# Mutating a minibinder against an archaeal exonuclease

The target is an exonuclease from a Thermoprotei archaeon.

Target sequence: MALEKLTVVLHNAHGVEIVKQMARLVYGFGLSLFVLSKPTSAAAQTGVPEVHRLAFKLGKGLLVVPDVNDALELIKPSEALFFVEKSRGELFSEEEVVSKLREGGVVAFFFSGSEPGFSSKELEVGKPVHLGTPGEIGCIGSAAIALHRTVKRLSEEV

Starting binder sequence: MSVPLIINQIIKKAKSADDLLKRLKETFGDRVKELEDRSEYEGKAFEIKYKNYRIVAAYDDEKKSAGMLVEPLKN

A model of the two together, with the target as the first chain:
Amino acid sequence: MALEKLTVVLHNAHGVEIVKQMARLVYGFGLSLFVLSKPTSAAAQTGVPEVHRLAFKLGKGLLVVPDVNDALELIKPSEALFFVEKSRGELFSEEEVVSKLREGGVVAFFFSGSEPGFSSKELEVGKPVHLGTPGEIGCIGSAAIALHRTVKRLSEEV
Amino acid sequence: MSVPLIINQIIKKAKSADDLLKRLKETFGDRVKELEDRSEYEGKAFEIKYKNYRIVAAYDDEKKSAGMLVEPLKN
Repeated sequence: MALEKLTVVLHNAHGVEIVKQMARLVYGFGLSLFVLSKPTSAAAQTGVPEVHRLAFKLGKGLLVVPDVNDALELIKPSEALFFVEKSRGELFSEEEVVSKLREGGVVAFFFSGSEPGFSSKELEVGKPVHLGTPGEIGCIGSAAIALHRTVKRLSEEV
Repeated sequence: MSVPLIINQIIKKAKSADDLLKRLKETFGDRVKELEDRSEYEGKAFEIKYKNYRIVAAYDDEKKSAGMLVEPLKN
């Protein structure tokens, strides 16, 4: 269905818990695929194997890629949204995302797993967006809001 | 549609490990290799190489579940 064409990418995570938390969030919202871009340190050494086991247990997929461009080449999304702070992006529109998904397009949501967030060069390859929150809430919170709004809107009639 | 998304759809349709293998071979032919080492996977596991990636799909007949891992090829 349309939700199967939505993919979440966690980029540049260093720790185990953030990787595990994001995976549980993504799979819990009903997405089939989770992508780790450029995981390092404990995220690569411990987080990846643990998410692999979780994905297998739940009948889901895990993709591990070297960097942002590799994620884009492998997924080939028609729309790639990079979640950033308010000053660097446009306001996120779940209406636009749901429209793309209903047309059969593939959409990817990119979240930074570490600070500093996405570089200006990284943002050149997609569309920077923000959630309109008063301050920064971290990648898990941002993903939860983005996914909830998208999944809720997708379940509604146009 | 990209190859990982195609395999993900195949995984969702599979009813057994043998069915998964059959469906993978229908799409990928001789590129599908059954893995002998099961230490990392529950059930039967099948490997497909795509570009610089290793794709592993596995099916656990007891749990009736399948999963997928895509990772860069080593060297």

All structures and outcomes here come from comparing computed models of the complex, and none is measured.

## 1. Binder positions 65 and 70

With serine 65 to asparagine and valine 70 to glutamate in place, predicted binding is far weaker than for the starting design. Binder Val70, on strand 4, pairs its backbone with target Leu62 and Val64 and rests against Leu63, while binder Ser65 only grazes target Phe56 and Lys57. The mutant cannot be placed reliably on the target. A carboxylate beside that leucine is the likelier culprit, though the mutations are not separated.

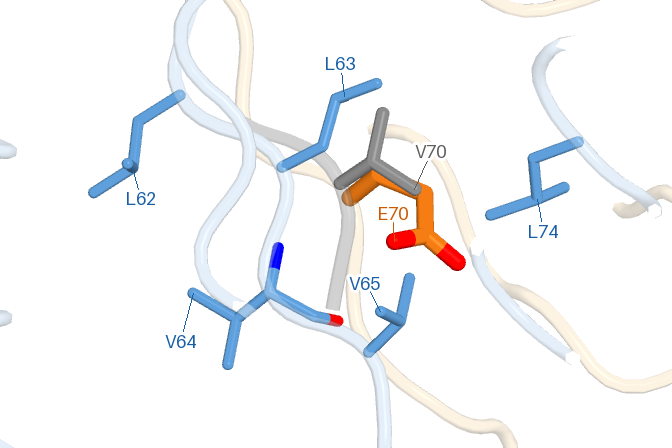
Valine 70 to glutamate near target Leu62, Leu63 and Val64, with the old side chain gray, the new one orange and target residues blue. The close-ups each come from a single predicted structure, whose polar contacts are dashed; the text follows the consensus of the predictions, so the two can differ.

## 2. Binder positions 53 and 68

Introduced together, tyrosine 53 to phenylalanine and methionine 68 to tyrosine are predicted to impair binding severely. Binder Phe53 keeps target Val65 and Leu74 but loses Pro66. Binder Tyr68 retains the strand pairing and reaches target Leu33, which loses contact with Leu5 and Asn8 of the binder's first helix. The larger ring may crowd that helix away, but either mutation could contribute.

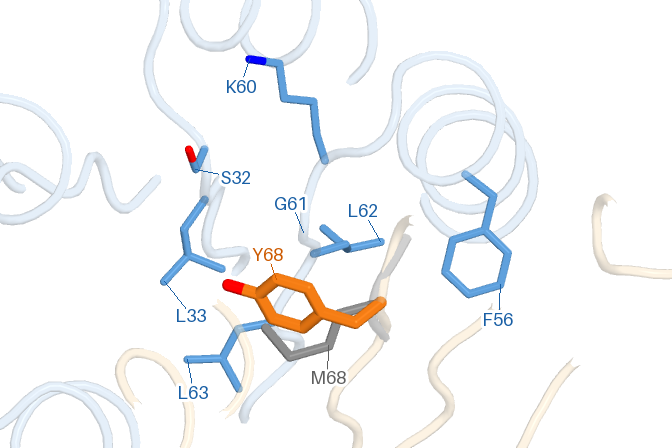
Methionine 68 to tyrosine, with target Leu33, Lys60, Gly61 and Leu62.

## 3. Binder position 72

Under proline 72 to isoleucine, modelled binding is much worse. Either residue, on strand 4, touches target Pro66, so the differences lie elsewhere. Binder Tyr53 leaves target Val65 and Pro66 for Asp70, and binder Met68 loses its backbone hydrogen bond to target Lys60. A new salt bridge from binder Lys51 to target Glu73 does not compensate. Proline's rigidity may help keep the strand seated.

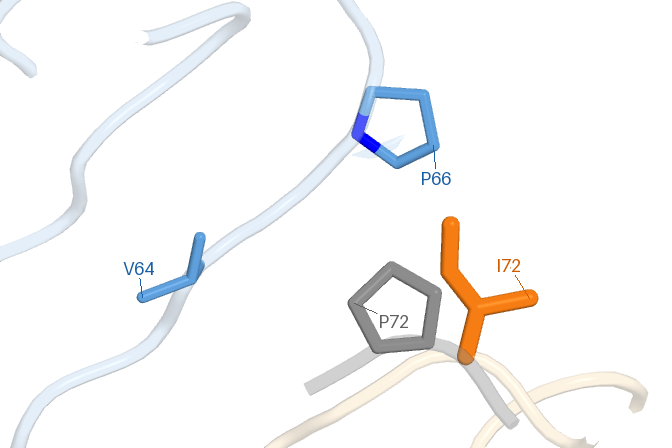
Proline 72 to isoleucine beside target Val64 and Pro66.

## 4. Binder position 69

Leucine 69 to proline gives what is expected to be a far poorer binder than the running best, still the starting design. Binder Leu69 lies against target His52 and Leu62, between the residues that pair with the target's strand. With proline, the model finds no convincing binding arrangement. Proline lacks an amide hydrogen and restricts the backbone, so it probably distorts strand 4 besides removing the leucine's packing.

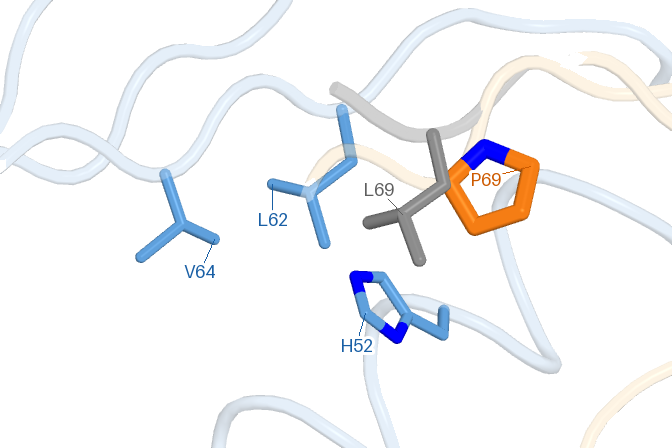
Leucine 69 to proline, with target His52, Leu62 and Val64.

## 5. Binder position 8

Asparagine 8 to glutamine yields a tighter binder in the prediction. From helix 1, binder Asn8 touches only target Leu33. Glutamine keeps that contact, adds target Ser32 and Lys60, and hydrogen bonds to the backbone of target Gly59 and Gly61. The extra methylene seems to bring the amide within reach of this backbone. Elsewhere, binder Asp60 meets target Phe56, and binder Lys12 loses its hydrogen bond to target Ser32. Gln8 is carried forward.

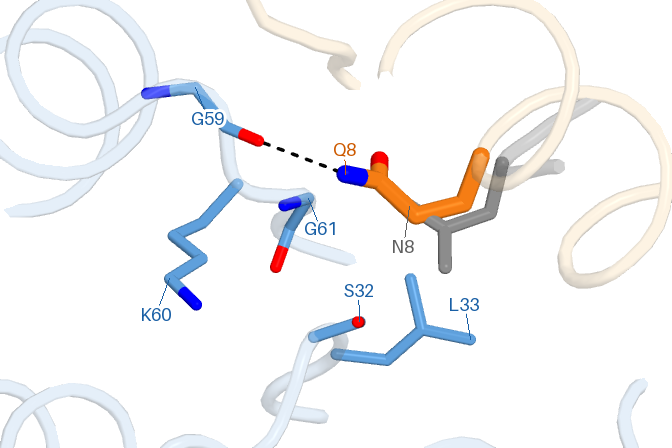
Asparagine 8 to glutamine among target Ser32, Leu33, Gly59, Lys60 and Gly61.

## 6. Binder positions 53 and 58

The design with tyrosine 53 to valine and alanine 58 to leucine behaves in the model as a badly compromised binder. Both sit on strand 2. Binder Val53 holds target Leu74 but no longer reaches Val65 or Pro66. Binder Leu58 touches target Phe56, as alanine does, while binder Tyr41 parts from target His52. Lost ring packing or crowding by the leucine could be responsible, and this pair cannot tell us which.

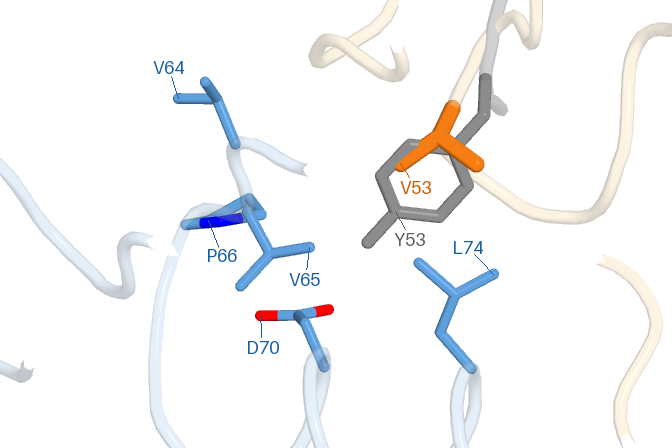
Tyrosine 53 to valine, with target Val65, Pro66 and Leu74.

## 7. Binder position 8

With glutamine 8 to lysine in place, computed binding is far weaker than for the running best. Lysine makes a salt bridge to target Glu4 and a hydrogen bond to target Ser32, but abandons the target backbone at Gly59 and Gly61. Binder Ser2 and Leu5 also lose target Ile75 and Val106, respectively. The charge pair appears to be a poor substitute for a well-placed amide.

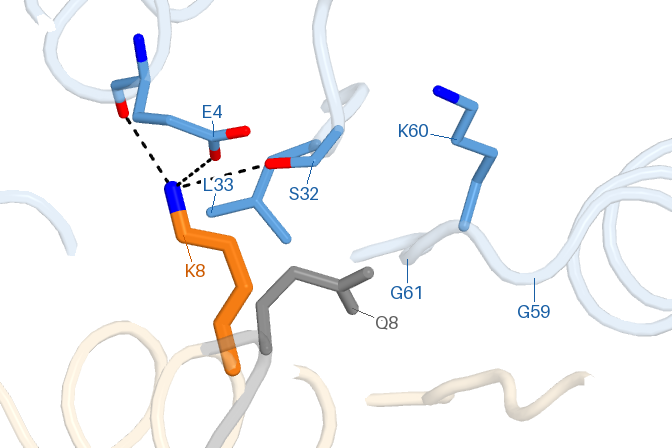
Glutamine 8 to lysine near target Glu4, Ser32, Gly59 and Gly61.

## 8. Binder position 58

When introduced into this binder, alanine 58 to glycine has essentially no effect on predicted binding. Without the methyl group, the residue only brushes target Phe56, and binder Glu42 loses that ring too. These contacts apparently contribute little. The running best keeps its alanine.

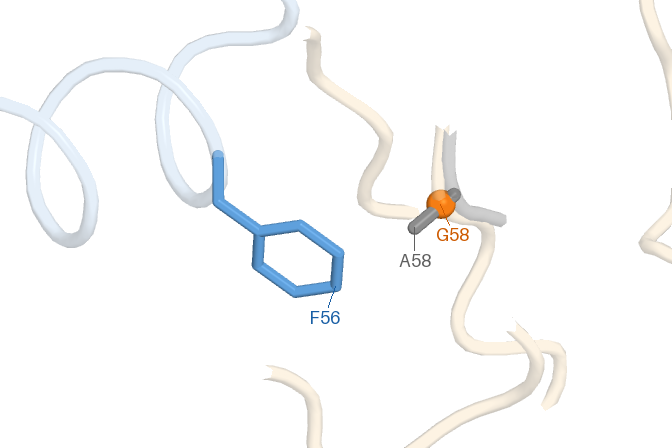
Alanine 58 to glycine beside target Phe56.

## 9. Binder positions 2 and 69

Under serine 2 to arginine and leucine 69 to asparagine, predicted binding is much worse. Binder Ser2 touches target Ile75; arginine adds target Lys76 and Val106 and hydrogen bonds to the backbone of Ile75 and Lys76. Binder Asn69 keeps target His52 but loses Leu62, and binder Tyr53 slips off target Val65. A polar amide in the leucine's hydrophobic seat plausibly outweighs the new contacts, although arginine is never tested alone.

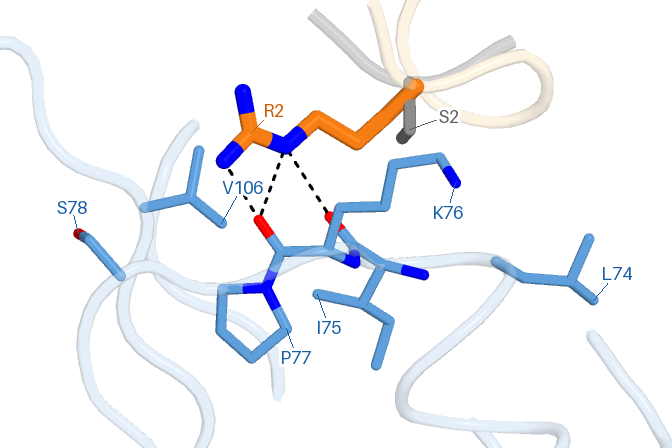
Serine 2 to arginine, with target Ile75, Lys76 and Val106.

## 10. Binder position 53

Tyrosine 53 to histidine is predicted to be on par with the running best. The smaller ring keeps target Leu74 and gives up Val65 and Pro66, while binder Lys51 gains contact with target Leu74. Valine loses the same contacts in design 6, so that loss alone probably does not explain the large drop there. Tyrosine stays.

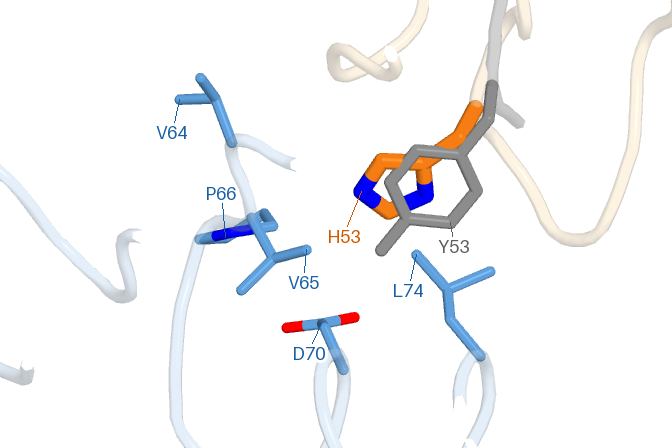
Tyrosine 53 to histidine near target Val65, Pro66 and Leu74.

## 11. Binder position 50

Tyrosine 50 to glycine yields a much looser binder in the model. Binder Tyr50, on strand 1, leans against target Leu74. Glycine makes no consistent contact, and binder Pro4 loses the same leucine. The mutation probably uncovers a hydrophobic patch, and glycine's flexibility may also weaken the binder's sheet.

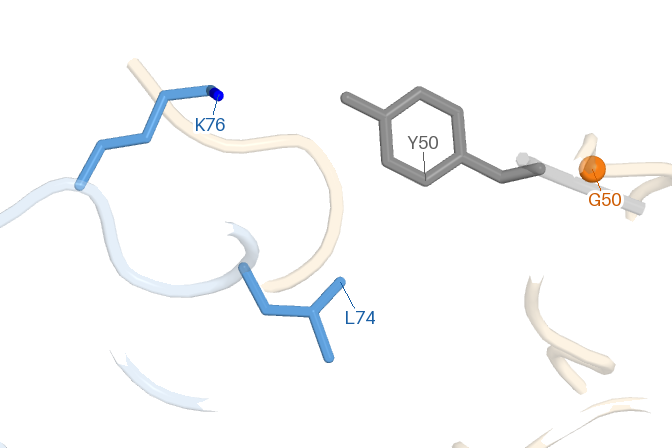
Tyrosine 50 to glycine, with target Leu74 and Lys76.

## 12. Binder positions 8 and 65

The design with glutamine 8 to lysine and serine 65 to isoleucine is predicted to be a compromised binder. Here binder Lys8 keeps the hydrogen bond to target Gly59 but loses target Gly61 and Lys60, and binder Leu5 leaves target Leu33 and Val106. On strand 3, binder Ile65 settles against target Lys57, which serine hardly reaches. The drop is smaller than with lysine alone, suggesting that isoleucine recovers some ground. Neither mutation is kept.

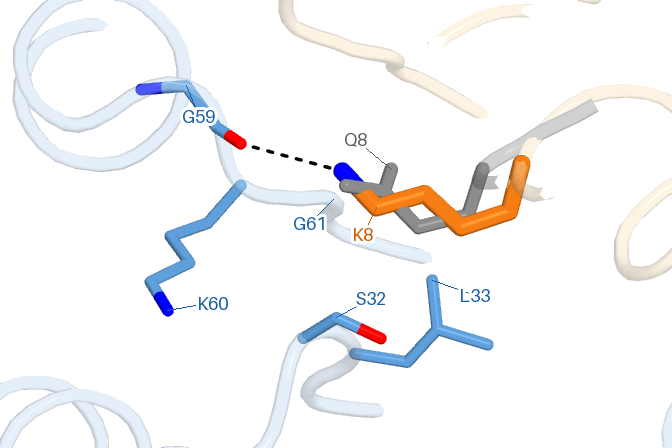
Glutamine 8 to lysine among target Ser32, Leu33, Gly59 and Gly61.

## 13. Binder position 2

With serine 2 to phenylalanine in place, predicted binding is stronger than for the running best. Serine, in the binder's N-terminal loop, touches only target Ile75, whereas the ring spans target Leu33, Leu63, Leu74 and Ile75. Covering this hydrophobic cluster probably explains the gain. Binder Gln9 also hydrogen bonds to target Glu4, while binder Leu5 and Gln8 lose target Val106 and Ser32, respectively. Phe2 joins Gln8 in the running best.

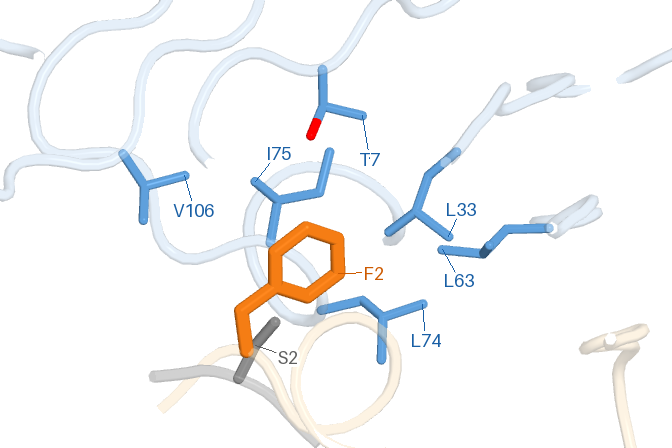
Serine 2 to phenylalanine, with target Leu33, Leu63, Leu74 and Ile75.

## 14. Binder positions 58 and 68

Introduced together, alanine 58 to proline and methionine 68 to glutamine improve computed binding. Binder Pro58 keeps target Phe56 and adds His52. Binder Gln68 gives up methionine's contact with target Gly61 but preserves the backbone pairing with target Lys60 and Leu62, and binder Glu71 now meets target Val64. Proline's compact ring may suit the face of the target helix, but neither mutation can be credited alone. Both are carried forward.

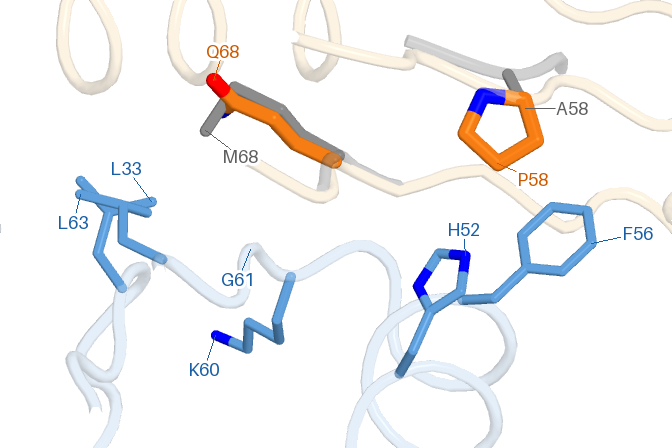
Methionine 68 to glutamine and alanine 58 to proline, with target His52, Phe56, Lys60 and Gly61.

## 15. Binder position 5

Leucine 5 to lysine is expected to make a poorer binder than the running best. This helix 1 residue still touches target Leu33 and gains a hydrogen bond to the backbone of target Glu4. However, binder Pro4 and Tyr50 lose target Leu74, and binder Tyr41 loses target Phe56. Accommodating the charge may shift the binder at the expense of hydrophobic packing, and leucine is retained.

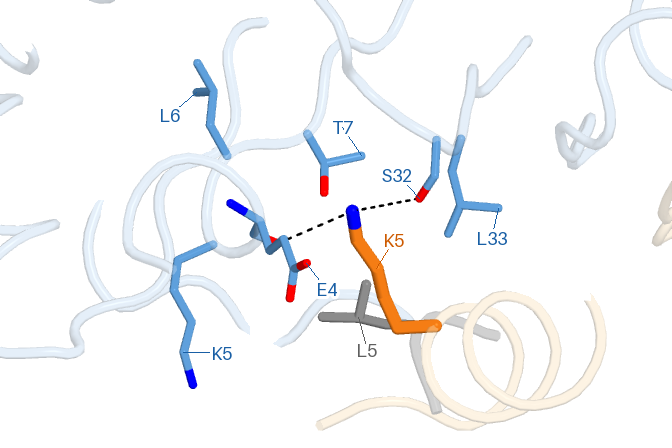
Leucine 5 to lysine near target Glu4 and Leu33.

## 16. Binder position 2

Phenylalanine 2 to leucine yields a looser binder in the prediction. Leucine merely skims target Leu74 and misses the rest of the cluster that the ring covers. Binder Tyr50 and Glu71 also lose target Leu74 and Val64, respectively. Hydrophobicity alone seems insufficient here without phenylalanine's reach and broad face.

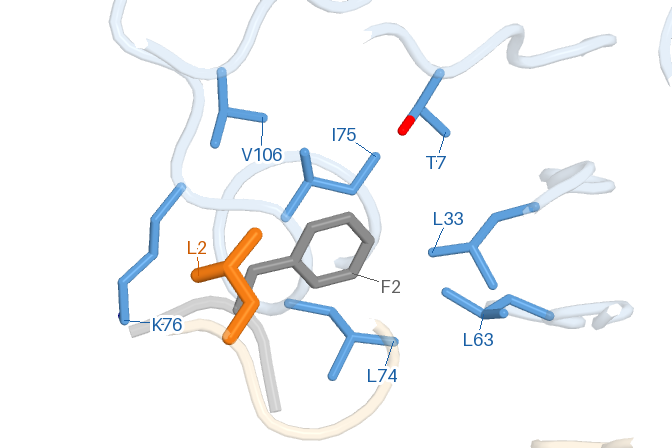
Phenylalanine 2 to leucine, with target Leu33, Leu63, Leu74 and Ile75.

## What the predictions favor

The overall best is design 14, which carries Phe2, Gln8, Pro58 and Gln68. Its interface is confidently modelled, and it is predicted to bind far better than the start.

Final binder sequence: MFVPLIIQQIIKKAKSADDLLKRLKETFGDRVKELEDRSEYEGKAFEIKYKNYRIVAPYDDEKKSAGQLVEPLKN

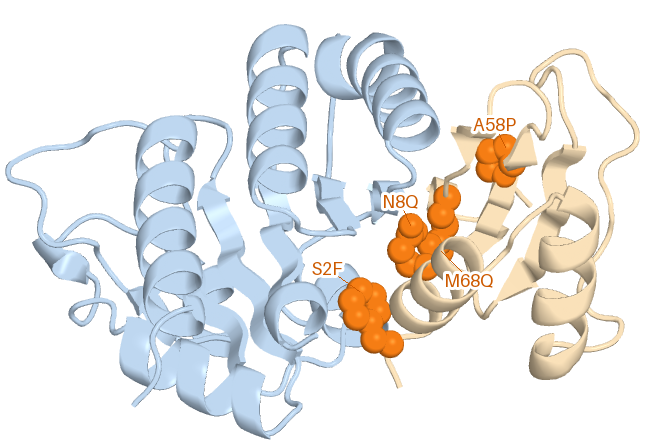
The final complex, with the target pale blue, the binder pale orange and side chains that differ from the start as orange spheres.

The predictions favor a binder that extends the target's sheet, pairing the backbone of binder residues 68 and 70 with target Lys60, Leu62 and Val64. Along that binder strand they favor hydrophobic Leu69 and Val70 and a rigid Pro72. Beside it, they favor an aromatic ring at binder position 2 over target Leu33, Leu63, Leu74 and Ile75, supported by binder Leu5 and Tyr50. Binder position 8 does best with a neutral amide long enough to reach the target backbone around Gly59.

There is more latitude at binder position 53, which accepts histidine, and at 58, which accepts glycine or, alongside Gln68, proline. The single substitutions to avoid in the binder are lysine at 5 or 8, leucine in place of Phe2, glycine at 50, proline at 69 and isoleucine at 72. Leucine at 58, tyrosine at 68 and polar residues at 69 or 70 are also suspect, though only from paired mutations. Throughout, the predictions disfavor gaining a salt bridge or hydrogen bond at the cost of the strand pairing or the hydrophobic packing around it.